Minibinder variants against a bacterial acyl dehydratase

The target is a bacterial acyl dehydratase.

Target sequence: MLTFADFQPGQSFALGRRSLSAAEIKAFAADYDPQPFHTDETAAAASAFEGLCASGWQTAGVFMRLFVDGLLHRTASMGSPGVDALRWLAPVRPDQDLEGRATVEAVKPSRSRPDRGFVTFRCELLDAATGTVVFTMTAPLMIGTGG

Starting binder: SRKRDFSFPENAVIDAAAVDLLAFVRRLIDSGRYTLDEVRREAARRFGEEISAESIDRLLERYRRKGILRKLRQ

Computed backbone of the complex, before any changes:
């Protein structure tokens, strides 16, 4: 299990790949973000997006699953107080191959809680074919020191 | 196929397979049940088709500098 001591600024993690089908995009949007350009291909084609695209919140969920599967399951993760600078930079299309990347921006021991430190990640999803970044956020994670 | 260099190089991209190696080595160290040579051998046994012995040695040297090897069996 990786602990706080395993992280240092500049480390970059390739978290794996994921795509979303049109059916997955519509299903998520029906429950959580039912704007017409996420649920209806005809309405989406007529919109400023010019076609069906995923909810930004679904895109953030895709990143988190890749983050967990590609890294956090192997760490002493203790959760996060939140995220900063969350941006949706480009539409995410059905069957687009997305790659997750997390880069350590900063590490900080906890002054009040010696059982943990903070590791701040710059998080990205990008189009695996073109390198275009579609999603970013900054995520501070509390990671245990292991005693 | 070619073996990979699994070190902690500055600006290197660490994929999920490299994370698995790192986590495996830390589990052995943190258990306190293994000597350094035993950790090296177990890492080579588990990942030796993917990584070189030299890469394992560079990882363990980085852990020594960070104080991580303190938990090894003496």

All structures and effects on binding described here are computed predictions, not laboratory measurements.

The starting binder is the first template, the best design so far on which a mutant is built and against which it is compared. With V19→Y, the modelled interface deteriorates. V19, in the binder's first helix, rests against target F13, L71 and R74, whereas the tyrosine mutant cannot be placed reliably on the target. The ring is probably too bulky for the space that valine fills. V19 stays.

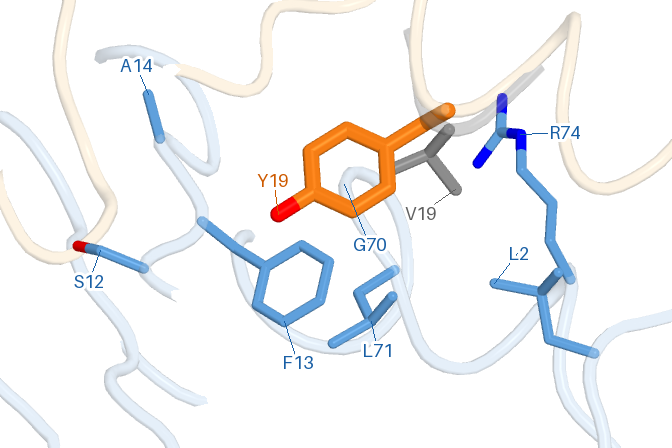
V19→Y overlaid on the earlier design's pose, with the old side chain gray, the new one orange and target residues, including F13, L71 and R74, blue. Each close-up shows one of several predicted models, with close polar atoms joined by dashes; the text goes by what most predictions agree on, which may be fewer bonds.

The next mutant combines I14→V and R26→K, and the modelled interface deteriorates. Binder loop residue I14 lies against target Q11 and F13 and forms backbone hydrogen bonds with target S12 and A14. R26, in the first helix, hydrogen bonds to target T3 and forms a salt bridge with target D6. The mutant has no dependable pose. Valine offers less nonpolar surface and lysine fewer hydrogen-bond donors, so either conservative change could be responsible. Neither is kept.

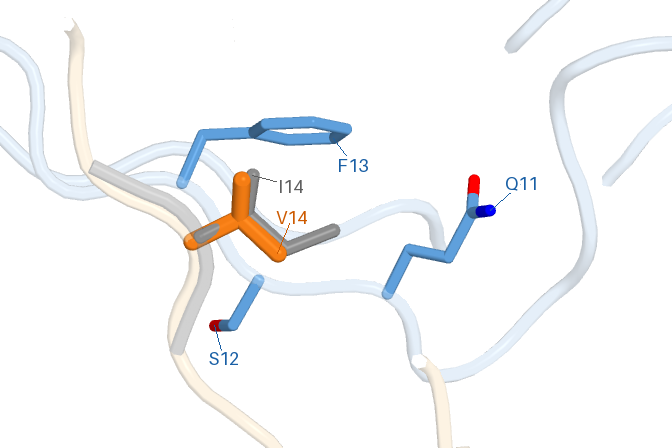
I14→V beside target Q11, S12 and F13.

With F8→Q, in the loop before the binder's first helix, the modelled interface improves. The phenylalanine only grazes target D6, Q8 and Q11, and the glutamine makes no lasting contact, so the contacts do not explain the gain. This mutant becomes the template.

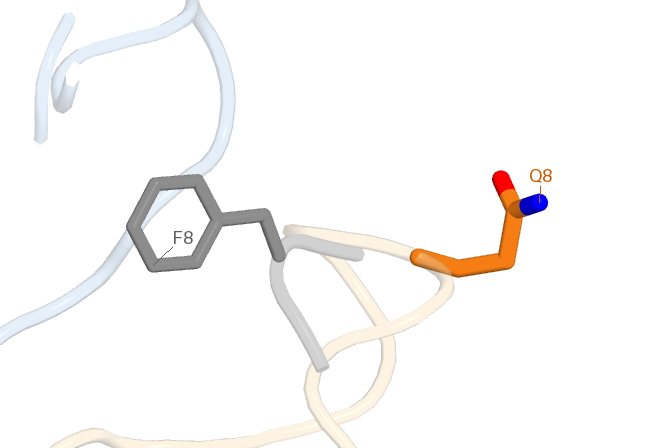
F8→Q with the old binder overlaid on the new pose and no target residue near enough to draw.

A16→L and L22→M, both in the first helix, together improve the modelled interface. Binder A16 hardly reaches target A14 and G70, while leucine settles against target G70 and R74. Binder L22 only brushes target L2 in this template, and methionine packs against it. Both longer side chains appear to close gaps, though their contributions cannot be separated. Both changes enter the template.

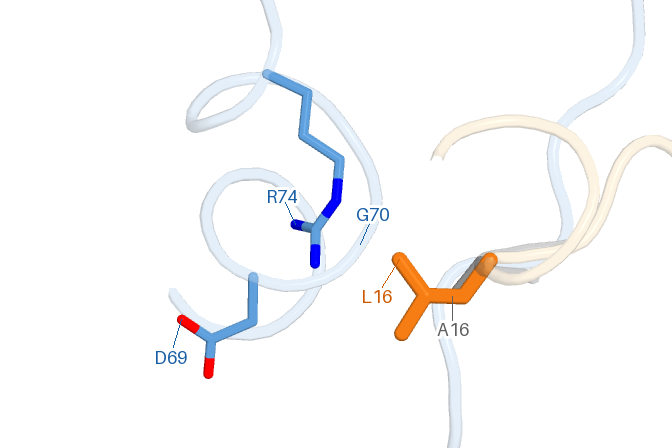
A16→L with target D69, G70 and R74.

The modelled interface deteriorates with M22→I. Both side chains pack against target L2, so no lost partner accounts for the difference. Flexible methionine may fit that leucine better than the shorter, β-branched isoleucine, which is also less suited to a helix. The template keeps M22.

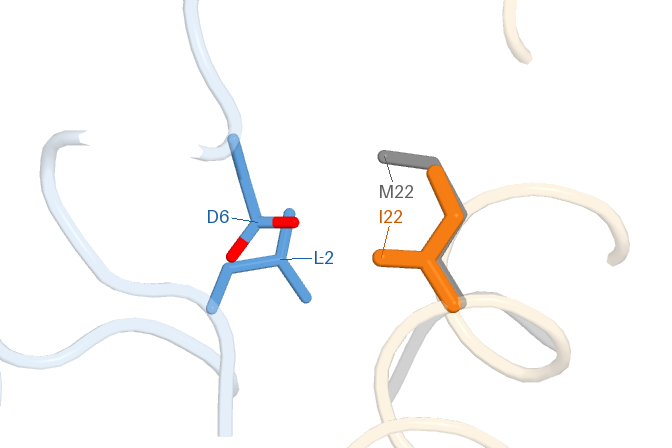
M22→I near target L2 and D6.

In the L16→F mutant, the modelled interface deteriorates. Leucine lies against target G70 and R74. Phenylalanine retains G70 but trades R74 for target L15 and G16, which suggests that the ring is accommodated in another direction and that its new neighbours do not make up for the loss. L16 remains.

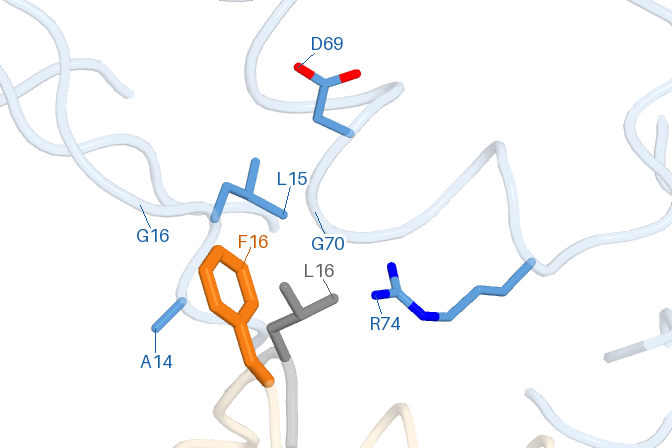
L16→F among target L15, G16, G70 and R74.

V19→Q makes the modelled interface deteriorate sharply. Valine's packing against target F13, L71 and R74 gives way to a complex with no trustworthy pose. Burying a polar amide in this largely hydrophobic patch is likely to be costly. Together with the tyrosine mutant, this points to a site that prefers a compact, nonpolar side chain, and the valine is retained.

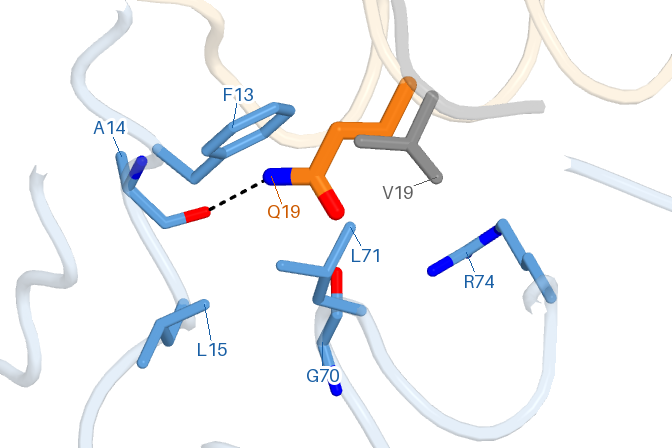
V19→Q facing target F13, L71 and R74.

P9→N leaves the modelled interface essentially unchanged. Neither proline nor asparagine at this binder loop position holds a consistent contact with the target, which fits the neutral result. The change is not carried forward.

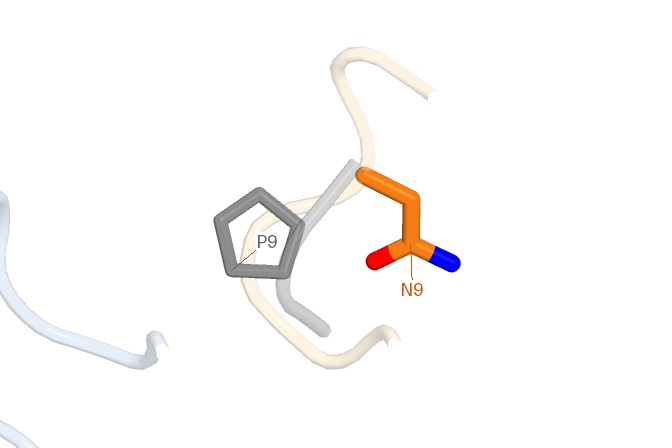
P9→N with the old binder superimposed on the new pose and no target residue within drawing range.

With Y63→R, in the binder's third helix, the modelled interface deteriorates greatly. Tyrosine both packs against target D6 and hydrogen bonds to it, while the arginine mutant finds no reliable placement. Arginine could in principle pair with an aspartate, so the shape and reach of the side chain seem to matter more here than opposite charge. Y63 stays.

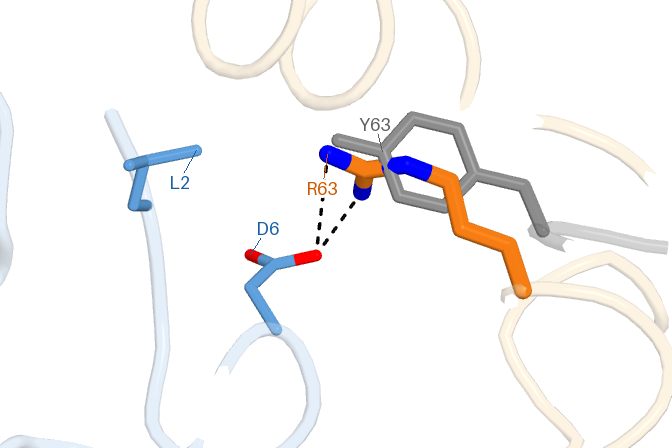
Y63→R with target L2 and D6.

At the same position, Y63→F causes the modelled interface to deteriorate steeply. Phenylalanine loses the hydrogen bond to target D6 and scarcely touches that residue, and new packing between binder A23 and target L2 does not compensate. Since the change removes only the hydroxyl, that group's hydrogen bond is probably central to what tyrosine contributes. The template is unaltered.

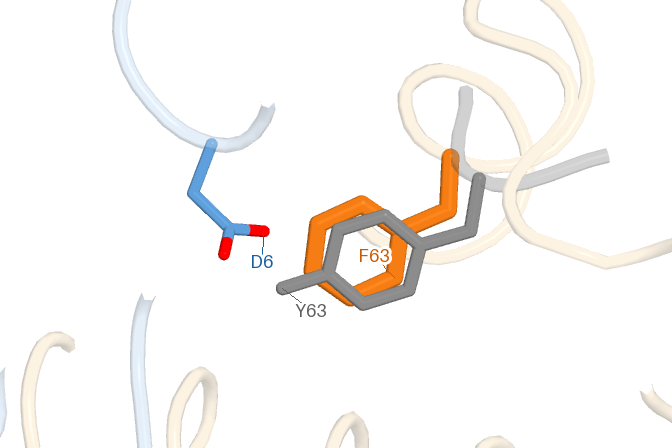
Y63→F next to target D6.

The neighbouring change R62→F improves the modelled interface. Arginine makes only glancing contact with target Q8 and Q11, whereas phenylalanine rests against target D6 and Q8. Even polar residues present carbon atoms to pack against, and a rigid ring may cover them better than a mobile, charged chain. F62 joins the template.

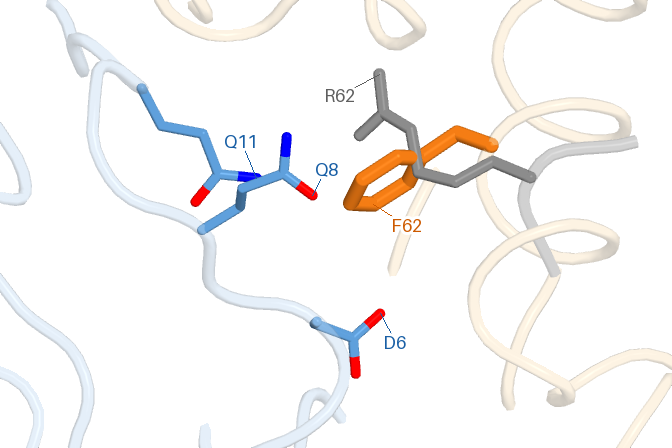
R62→F alongside target D6, Q8 and Q11.

When the binder loop takes E10→N and V13→N together, the modelled interface deteriorates markedly. E10 skims target G10, and its replacement has no stable contact. V13 packs against target A14, and asparagine exchanges this for a hydrogen bond to target R101. That bond may be a poor trade for nonpolar packing, or the asparagines may alter the loop's preferred shape, but the mutant does not show which change matters. Both are dropped.

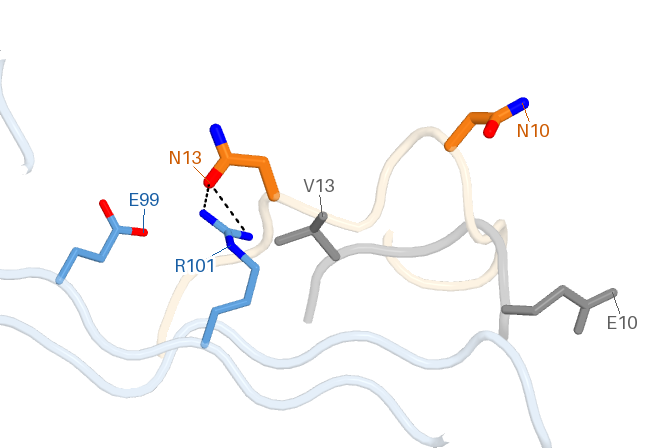
V13→N and E10→N with target E99 and R101, the old binder overlaid on the new pose.

A mutant carrying D20→A and I68→K shows a large deterioration of the modelled interface. D20, in the first helix, forms a salt bridge with target R74, which alanine hardly reaches. I68, in the loop after the third helix, sits against target A5, while lysine only grazes target T3 and A5. Binder Y63 also loses its packing against target D6, although binder L16 gains contact with target L15. The lost charge pair and the looser packing are both plausible causes, and neither change is kept.

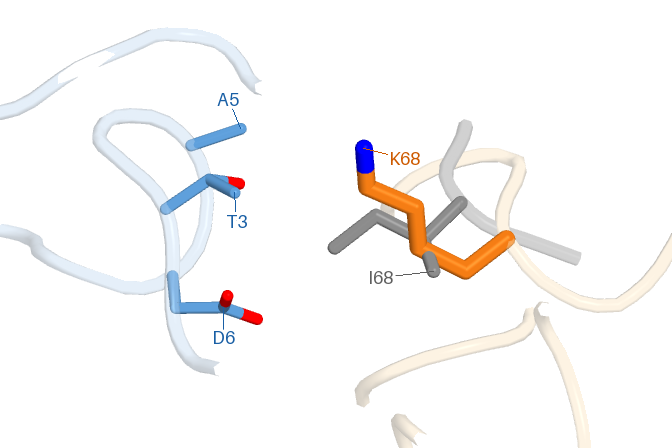
I68→K near target T3, A5 and D6.

With Q8→F and P9→G, the modelled interface improves. Binder Q8 has no persistent contact, but the restored phenylalanine hydrogen bonds through its backbone to target Q11. Glycine, like the proline it replaces, touches the target only lightly. Elsewhere, binder A12 gains a backbone hydrogen bond with target S12, binder K66 bonds to the backbone of target F7, and binder L16 regains packing against target R74. Glycine may let the loop lie more closely along the target strand, which could explain why F8 now fares well despite the earlier gain on replacing it. Neither change is tested alone on this template, and both are carried forward.

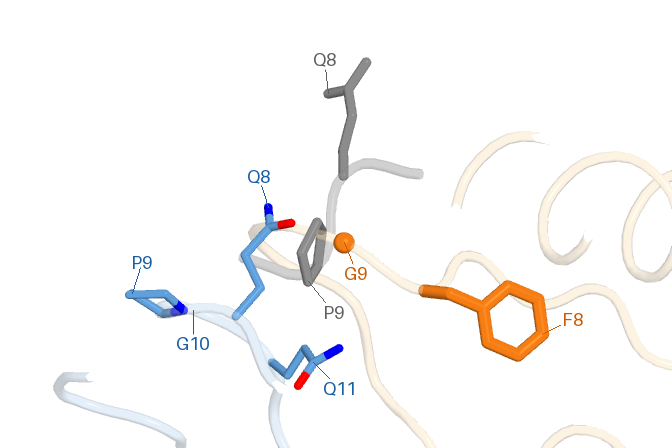
Binder changes P9→G and Q8→F opposite target Q8, P9, G10 and Q11.

The modelled interface deteriorates severely with A12→S and R26→I. Serine preserves alanine's backbone hydrogen bond with target S12. Isoleucine gives up arginine's hydrogen bond to target T3 and its salt bridge and packing with target D6, leaving faint contact with target M1 and D6. Binder I68 also loses its packing against target A5. The contacts make the loss of arginine the likelier cause, though an effect of serine cannot be excluded. The template keeps A12 and R26.

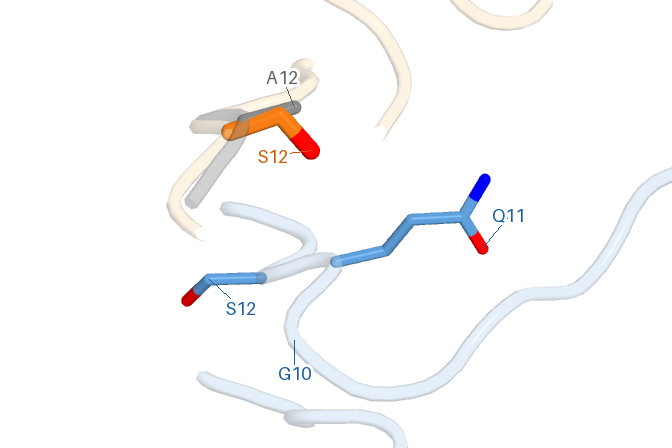
A12→S beside target G10, Q11 and S12.

After V13→R, the modelled interface is about the same. In this template valine only brushes target S12 and R101, and arginine just reaches target S12. The side chain seems to contribute little in this setting, and V13 is left in place.

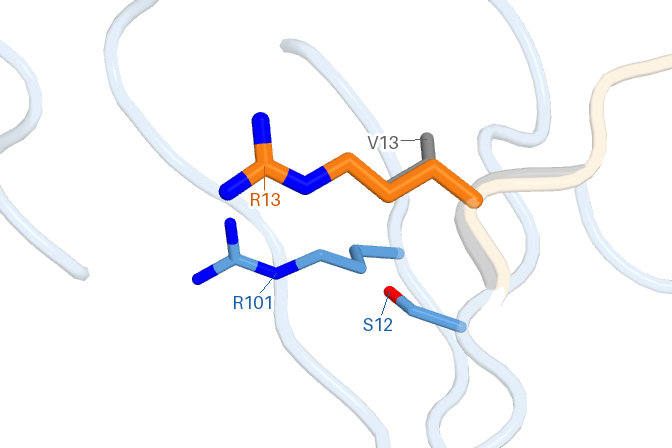
V13→R with target S12 and R101.

The best design overall is the template produced by Q8→F and P9→G. It differs from the starting binder by P9→G, A16→L, L22→M and R62→F. Its modelled interface is greatly improved over the start and is predicted with confidence.

Final binder: SRKRDFSFGENAVIDLAAVDLMAFVRRLIDSGRYTLDEVRREAARRFGEEISAESIDRLLEFYRRKGILRKLRQ

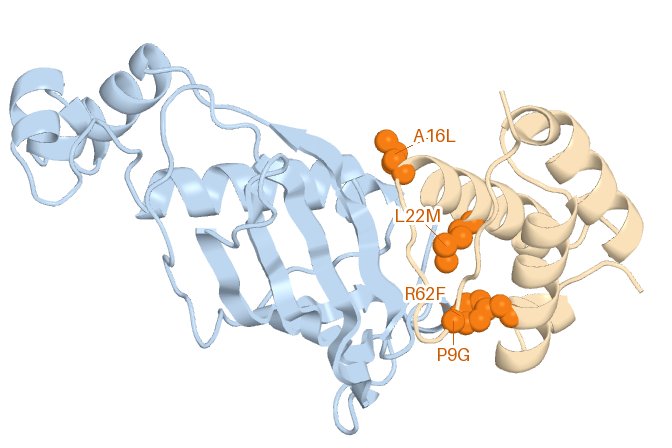
The whole final complex, with the target pale blue, the binder pale orange and side chains that differ from the start as orange spheres.

Against this target, the predictions favor a binder loop that pairs with the strand running from target G10 to A14, through the backbones of binder N11, A12 and I14. The I14 side chain adds packing against target Q11 and F13, and F8 with G9 is the preferred way into this segment. Binder position 13 tolerates arginine in the best design, although asparagines at 10 and 13 together fare badly.

Along the first helix, the predictions favor nonpolar side chains of fitting shape: compact valine at 19 against target F13, L71 and R74, leucine at 16 against target G70 and R74, and methionine at 22 against target L2. Charge pairs flank them, binder D20 with target R74 and binder R26 with target D6. From the third helix and the following loop, the preference is for an aromatic ring at 62 over target D6 and Q8, a tyrosine at 63 whose hydroxyl reaches target D6, and a nonpolar I68 against target A5. The evidence for I14, D20, R26 and I68 comes from paired changes and is less direct.

The predictions disfavor a bulky or polar residue at binder position 19, phenylalanine at 16, isoleucine at 22, loss of the tyrosine hydroxyl at 63, and combinations that remove either salt bridge. Even a conservative change can weaken predicted binding when it alters a side chain's fit or removes a well-placed hydrogen-bond donor.